Nanobody edits against a bacterial PTS fructose transporter subunit IIB

The starting design was a 125-residue nanobody that sat against subunit IIB of a bacterial PTS fructose transporter, using mainly CDR2 and CDR3 to cover a helix and the loops beside it. All structures here were computed models of the complex, and all binding outcomes were predictions from them, not measurements.

Target sequence: MKIIAATGCPTGIAHTFMAKEALEEEAKKQGLTIKVETHGQEGVQNELTATDIAEADGVIIAADKDVHAERFAGKRVINVPVTRGIKDPAALIPQLLIKRHR

Starting design: QVQLVESGGGSVQAGGSLRLSCAASGNTSSIIIMGWFRQGPGKEREGVASILLRFNVTYYTDSVKGRFTISQDNAKNTIYLQMNSLKPEDTAMYFCAGTDDTDTGPFDLDEFNYWGRGTQVTVSS

Modelled complex:
Amino acid sequence: MKIIAATGCPTGIAHTFMAKEALEEEAKKQGLTIKVETHGQEGVQNELTATDIAEADGVIIAADKDVHAERFAGKRVINVPVTRGIKDPAALIPQLLIKRHR
Amino acid sequence: QVQLVESGGGSVQAGGSLRLSCAASGNTSSIIIMGWFRQGPGKEREGVASILLRFNVTYYTDSVKGRFTISQDNAKNTIYLQMNSLKPEDTAMYFCAGTDDTDTGPFDLDEFNYWGRGTQVTVSS
């Protein structure tokens, strides 16, 4: 199972990478593959490719800026502020995987 | 209770190199970003380079890209600025600065809480 994510913060640079780290650590705990694209002041790093998006089983957006989410149309997306990705990754990744709503 | 101490300033001819150091001491574990600012004669203080310490992510103002390199020695709580291909316009007092604010841009002057006294760099033509 593969998850992708995009993080970003328009006013502070630390939040983007703190969210990336938190999501990567939680995915590792769950035994999952994750790729995290960061939207920093120097541009986008670790950019998600069309193949990455096509293969993904779910998407987490933890960003306070536009990360061009139209690329994720048709995918299951959780979209939260960057601080939720930092403080509460344990709620996001498992929710994406095990959620069984009717 | 953070102290920042710069060293390595001096005079060089245009095209030369200098390496600045900034040692941090005291309660440094809260510092998230460190960087270099400079103030030339009659000018306002401006950002030069900064580093997001935990992640080793670096930022540069456009005028120094390709010439200056910021780096860190985590074991020594020290950052460095390698300045190559120096130009007379790089003449300034160089200040080390740091912040513990997670909502700070790389050069948001007003958000940097800790400042050194500065070290003079003079580049003669």

Numbering is sequential along each chain, with no antibody scheme. In the binder's CDR2, L52, F55 and V57 covered a hydrophobic face formed by target A14, F17 and M18, while binder R54 made a salt bridge with target E21. Binder I33, Y59 and P106 gathered around target I13, and K65 in the binder's framework paired with target E42. In CDR3, T102 and D103 hydrogen-bonded to target H15 and T11 respectively, and binder T104 and G105 bonded backbone to backbone with target I13 and T11.

Each trial applied its edits to the parent, meaning the best binder design up to that point.

Trial 1, F55Y+L109E, was predicted to boost binding. Y55 kept the ring contacts with target F17, M18 and E21 and added a hydrogen bond to E21. Tyrosine plausibly suited a hydrophobic patch with an acidic edge. Binder position 109 had no lasting target contact before or after, although its effect was not tested separately. Both edits were carried forward.

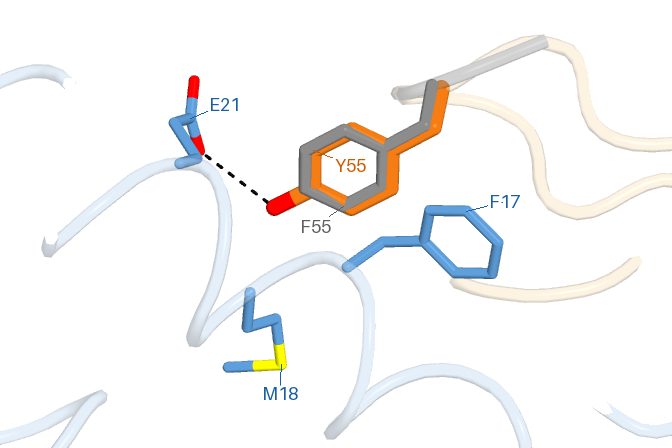
F55Y beside target F17, M18 and E21, with the old side chain in gray, the new one in orange and the target's residues in blue. The close-ups each come from a single predicted structure, whose polar contacts are dashed; a bond that most other predictions lack is treated as absent in the text.

In trial 2, I33V+Y59E was predicted to diminish binding sharply, and the parent stayed. Binder I33 had rested against target I13, and binder Y59 against target I13 and E42. The variant could not be placed reliably. Trimming the cover over I13 and bringing a carboxylate near E42 were both possible causes.

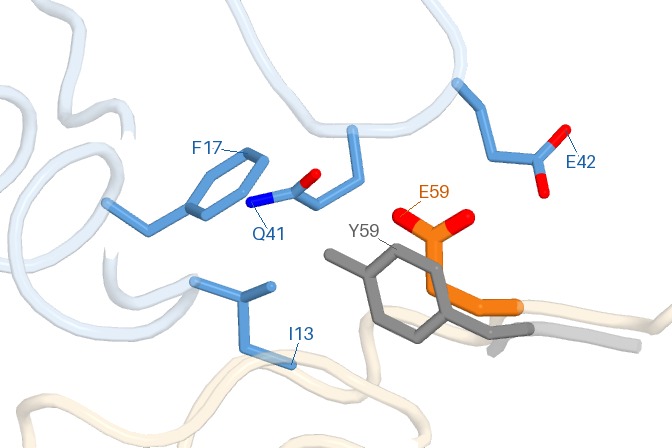
Y59E with target I13, F17, Q41 and E42.

Trial 3 introduced L52W+P106L, which was predicted to diminish binding greatly and was dropped. In the parent, L52 lay against target A14 and F17, and P106 against target I13 and Q41. No dependable binding arrangement emerged. Tryptophan may have crowded the helix, or losing proline may have changed the shape of CDR3.

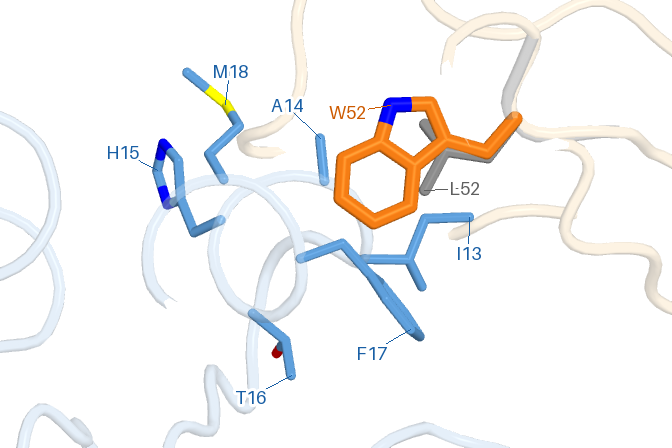
L52W, laid onto the parent's pose, with target I13, A14, H15, T16, F17 and M18.

T58V+T102N, in trial 4, was predicted to diminish binding and was not kept. V58 lost the threonine's glancing contact with target E42. N102 retained the hydrogen bond to target H15 and the contact with M18, and also leaned against H15. These small differences did not clearly explain the decline.

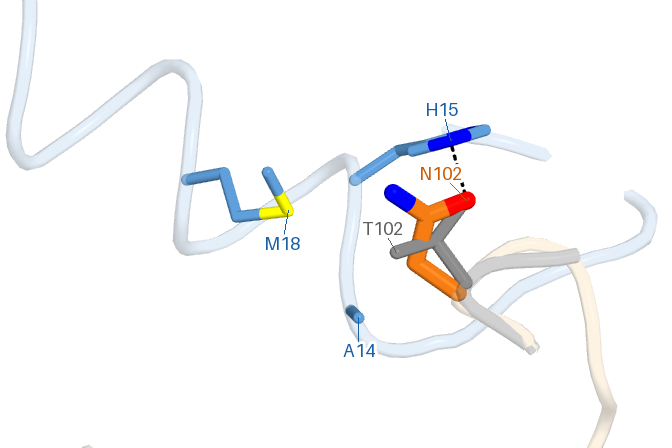
T102N near target A14, H15 and M18.

For trial 5, Y59F+T104L was predicted to diminish binding severely, leaving the parent in place. Binder Y59 had contacted target I13 and E42, and binder T104 had shared a backbone hydrogen bond with I13. The variant's position on the target was uncertain. Each edit removed a hydroxyl, perhaps leaving E42 a less polar neighbor or disturbing the CDR3 conformation behind that bond.

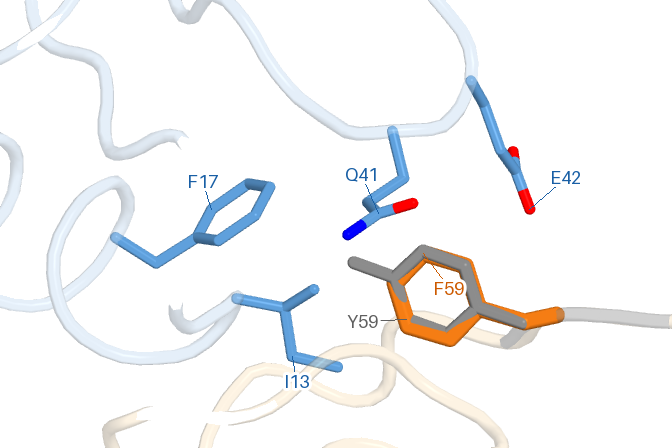
Y59F, laid onto the parent's pose, with target I13, F17, Q41 and E42.

Trial 6 brought L52I+D101N and was predicted to boost binding. I52 preserved the contacts with target A14 and F17 and also reached I13, suggesting that a differently branched side chain of the same size fitted this surface better. D101N removed a negative charge but, like the aspartate before it, held no stable target contact. The two effects could not be separated, and both edits joined the parent.

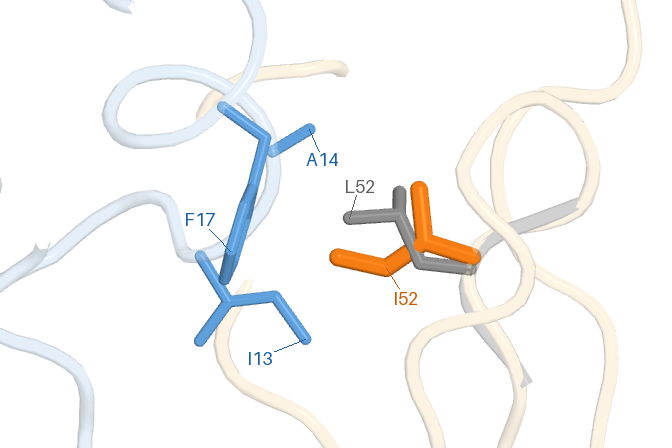
L52I alongside target I13, A14 and F17.

In trial 7, D103N+D108N was predicted to boost binding and became the parent. Like the aspartate, N103 lay against target T11 and H15 and hydrogen-bonded to T11 and the backbone of G12. Binder position 108 remained without a regular partner. The contacts did not explain the gain, though shedding negative charge may have helped at a site containing target E21 and E42.

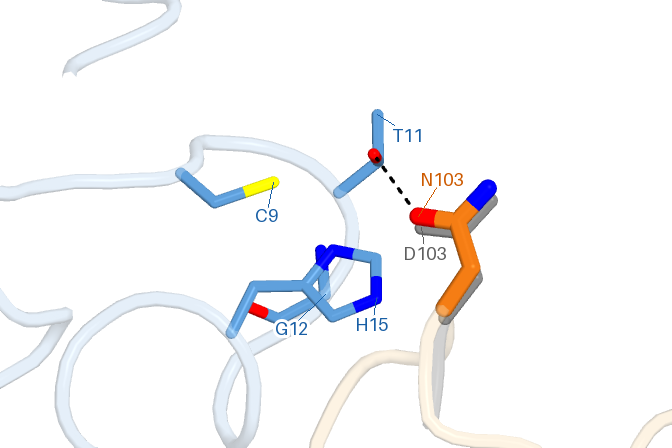
D103N with target C9, T11, G12 and H15.

Trial 8, T102Y+N103D, was predicted to diminish binding sharply and was discarded. Y102 still touched target H15 and M18 but lost the hydrogen bond to H15, probably because tyrosine holds its hydroxyl much farther out than threonine does. D103 kept its hydrogen bonds to target T11 and G12, but packed less against T11 and restored a negative charge. Either edit could have contributed.

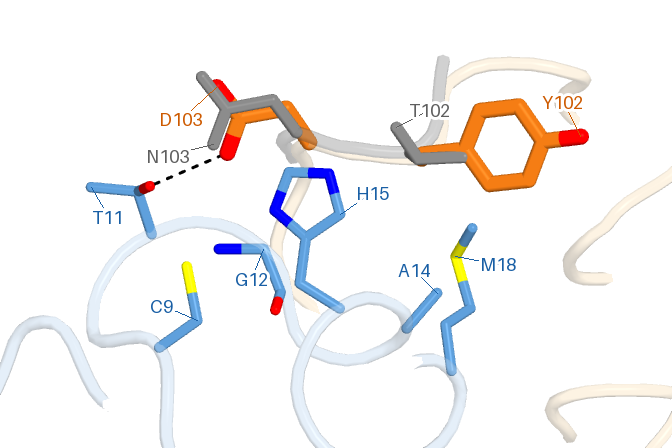
T102Y+N103D with target C9, T11, G12, A14, H15 and M18.

With I32L+Y59R, trial 9 was predicted to diminish binding greatly, and the parent stood. Binder I32 had only grazed target A14, whereas binder Y59 had sat against target I13 and E42. The variant had no trustworthy placement. Although arginine could in principle pair with E42, its flexible chain may have been a poor substitute for a ring beside I13.

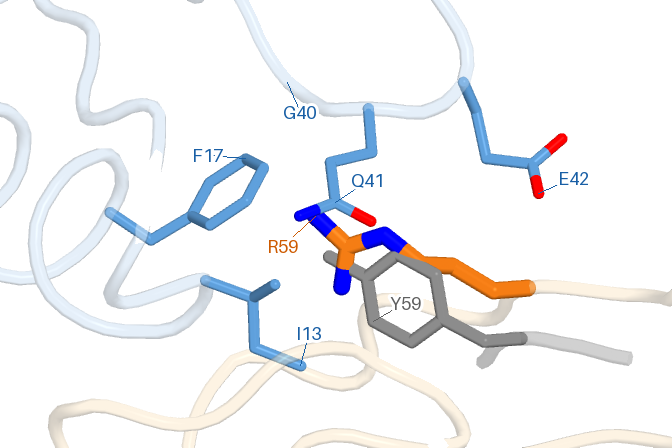
Y59R near target I13, F17, G40, Q41 and E42.

Trial 10 combined Y55F+N103T, a pair predicted to diminish binding heavily and not retained. F55 stayed against target F17, M18 and E21 but gave up the hydrogen bond to E21. T103 merely brushed target T11, G12 and H15, without the asparagine's hydrogen bonds, and binder T104 lost a backbone bond it had been making to T11. Threonine may have been too short to anchor this stretch, but polar contacts were lost in both loops.

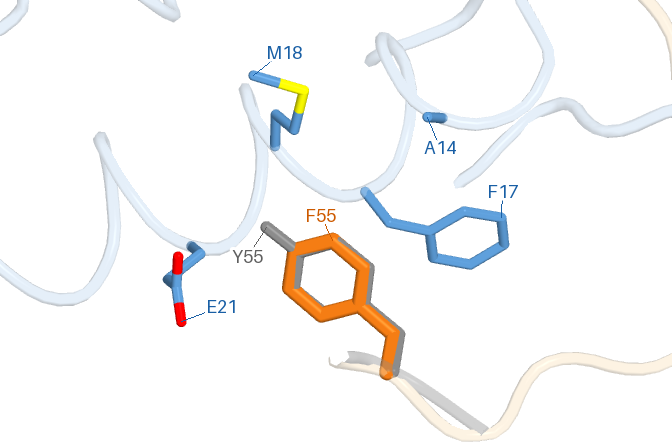
Y55F beside target A14, F17, M18 and E21.

T104Q+G105R, in trial 11, was predicted to diminish binding severely and was set aside. Q104 kept the backbone hydrogen bond to target I13 but lost the one to T11. R105 pressed against target T11 without the glycine's backbone bond. Glycine can adopt backbone angles that other residues resist, and the loop may have needed that freedom to approach T11.

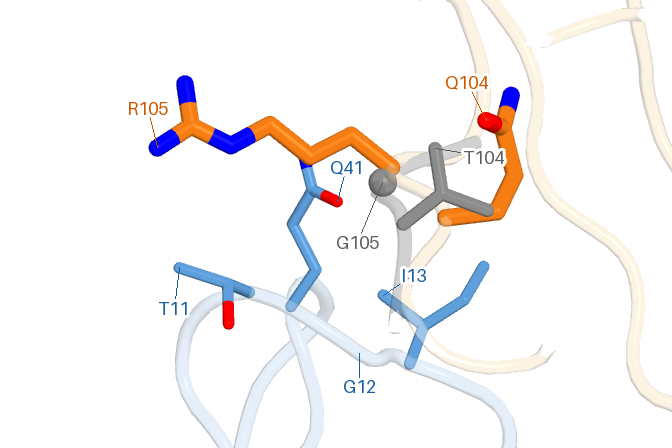
T104Q+G105R with target T11, G12, I13 and Q41.

In trial 12, T104L+P106S was predicted to diminish binding greatly, so neither edit was kept. The parent's T104 had bonded to the backbone of target T11 and I13, while its P106 met target I13 and Q41. The variant could not be positioned with confidence. Replacing a beta-branched residue and a proline together may have loosened the loop.

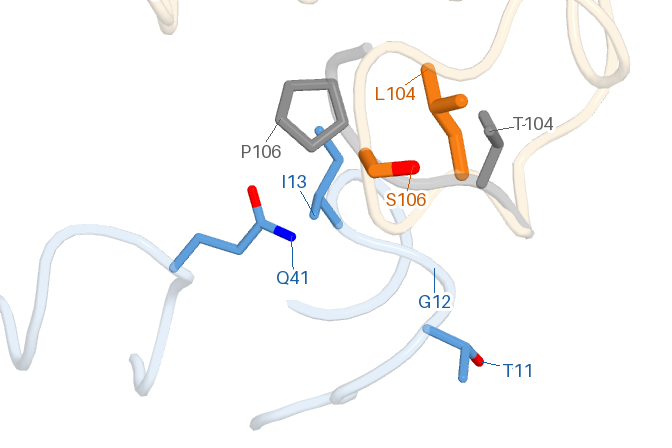
T104L+P106S with target T11, G12, I13 and Q41.

Trial 13, Y55K+T102W, was predicted to diminish binding sharply and was dropped. Binder Y55 and T102 had both touched target M18, with hydrogen bonds to target E21 and H15 respectively. With no reliable complex to inspect, plausible causes were the loss of the ring at 55 and the bulk of tryptophan at 102.

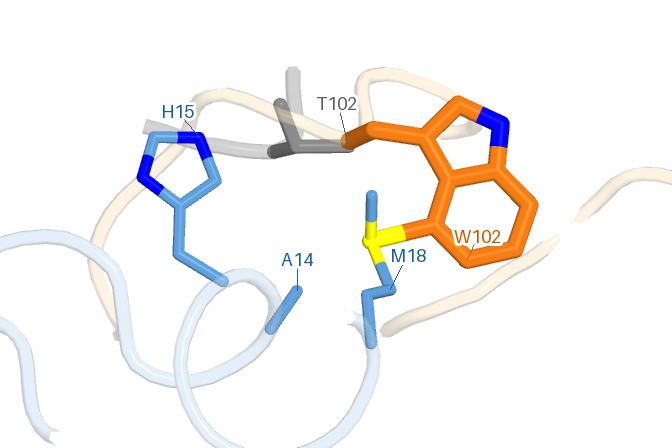
T102W near target A14, H15 and M18.

For trial 14, Y55K+T104M was predicted to diminish binding heavily, and the parent was unchanged. The variant's placement was again doubtful. Lysine could complement target E21 but lacked the tyrosine's broad surface against F17 and M18. Methionine, meanwhile, may have supported the backbone bonds to target T11 and I13 less well than threonine.

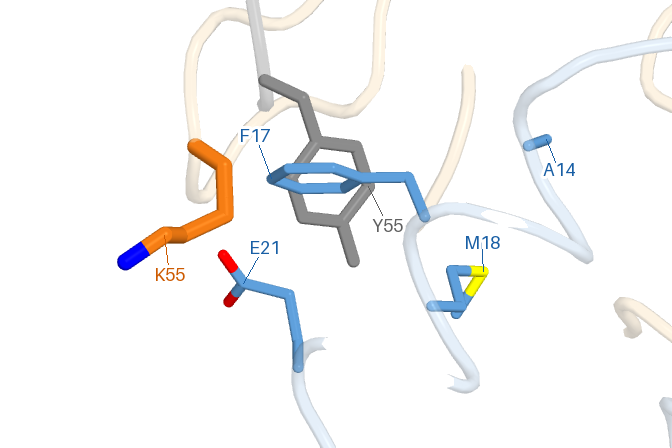
Y55K with target A14, F17, M18 and E21.

Trial 15 introduced Y55V+Y59F, which was predicted to diminish binding severely and was discarded. No convincing arrangement was found. Valine was probably too short to span target F17, M18 and E21 as the tyrosine had, and its side chain could not hydrogen-bond. F59 kept a ring but removed the polar tip of a residue that had contacted target I13 and E42.

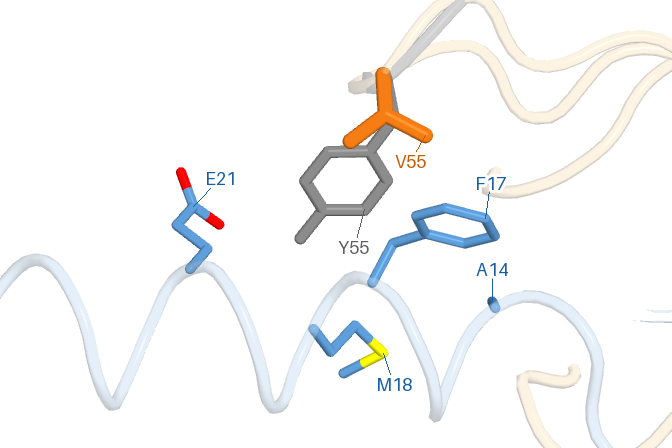
Y55V, laid onto the parent's pose, with target A14, F17, M18 and E21.

N103Q+P106W, in trial 16, was predicted to diminish binding and was not carried forward. Q103 still touched target H15 but lost the hydrogen bonds to T11 and G12, while W106 kept the proline's contacts with target I13 and Q41. Elsewhere, binder I52 parted from target A14, binder Y59 parted from target I13, and binder K65 lost its salt bridge to target E42. The larger side chains may have shifted the whole nanobody.

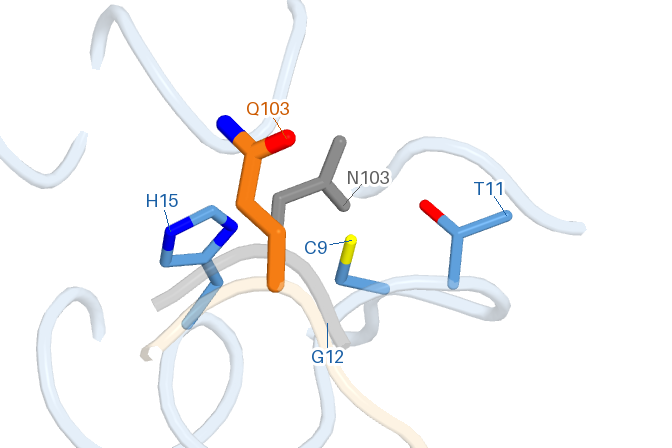
N103Q beside target C9, T11, G12 and H15.

In trial 17, Y59H+E111K was predicted to boost binding, and both edits entered the parent. H59 maintained the contacts with target I13 and E42 using a smaller, still polar ring. Binder position 111 had no persistent contact in either form, and binder N103 lost its hydrogen bond to the backbone of target G12. The contacts therefore did not account for the gain, which could have come from the histidine's fit or the charge reversal.

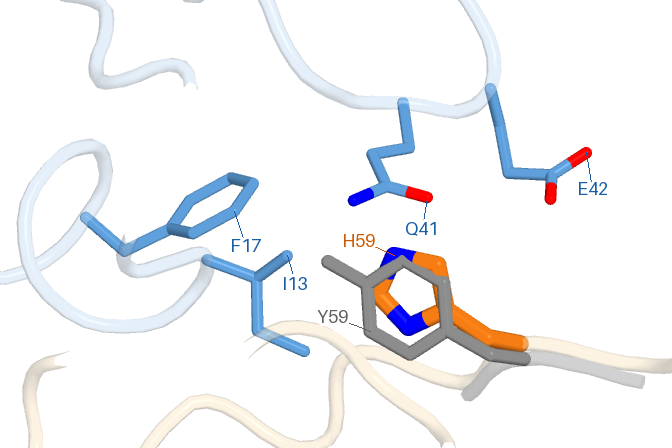
Y59H with target I13, F17, Q41 and E42.

Trial 18, I32V+P106S, was predicted to leave binding about the same, and the parent was retained. V32 skimmed target A14 as the isoleucine had. S106 traded the proline's packing against target I13 and Q41 for a hydrogen bond to Q41. Binder H59 also gained contact with Q41, while binder T102 packed less against target H15, so gains and losses may have balanced. This tolerance for serine suggested that T104L was the greater problem in trial 12, although the parents differed.

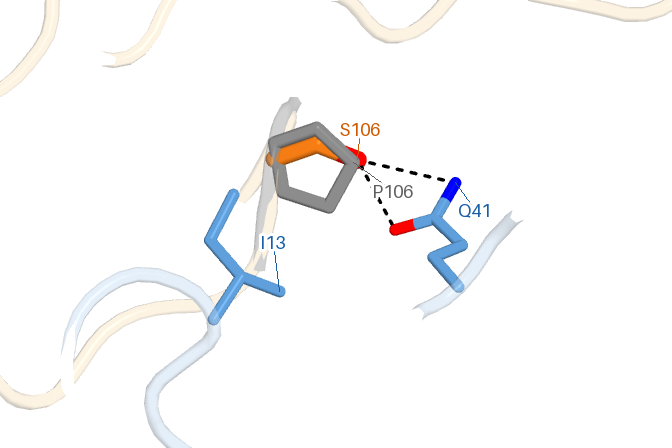
P106S near target I13 and Q41.

The best design overall came from trial 17 and carried L52I+F55Y+Y59H+D101N+D103N+D108N+L109E+E111K. It was predicted to bind far better than the starting design, and its interface was modeled with confidence.

Final design: QVQLVESGGGSVQAGGSLRLSCAASGNTSSIIIMGWFRQGPGKEREGVASIILRYNVTHYTDSVKGRFTISQDNAKNTIYLQMNSLKPEDTAMYFCAGTDNTNTGPFNEDKFNYWGRGTQVTVSS

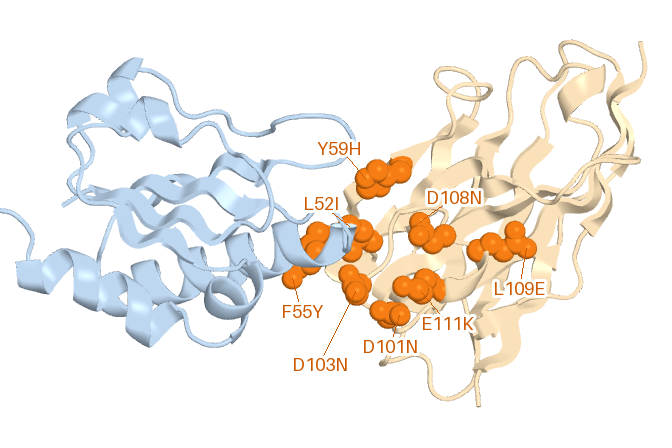
The whole final complex, with the target in pale blue, the binder in pale orange and side chains that differ from the start as orange spheres.

The predictions favored hydrophobic cover over target I13, A14, F17 and M18, bordered by polar contacts. On the binder, that meant aliphatic side chains at I33, I52 and V57, a tyrosine at 55 that both covered the helix and bonded to target E21, and a polar ring, histidine or tyrosine, at 59. Binder R54 and K65 supplied salt bridges to target E21 and E42, though neither was varied.

In the binder's CDR3, the predictions favored compact residues that preserved hydrogen bonds: threonine at 102 for target H15, asparagine at 103 for target T11, and threonine and glycine at 104 and 105 for backbone pairing with target T11 and I13. Proline or serine served at 106. Less negative charge in this loop accompanied most gains, although L109E was an exception.

Because edits came in pairs, preferences at single positions remained inferences. With that limit, the predictions favored avoiding bulky aromatics at binder positions 52, 102 and 106, loss of the ring or hydroxyl at 55, glutamate, arginine or phenylalanine at 59, a shorter or longer side chain at 103, and larger replacements for T104 and G105.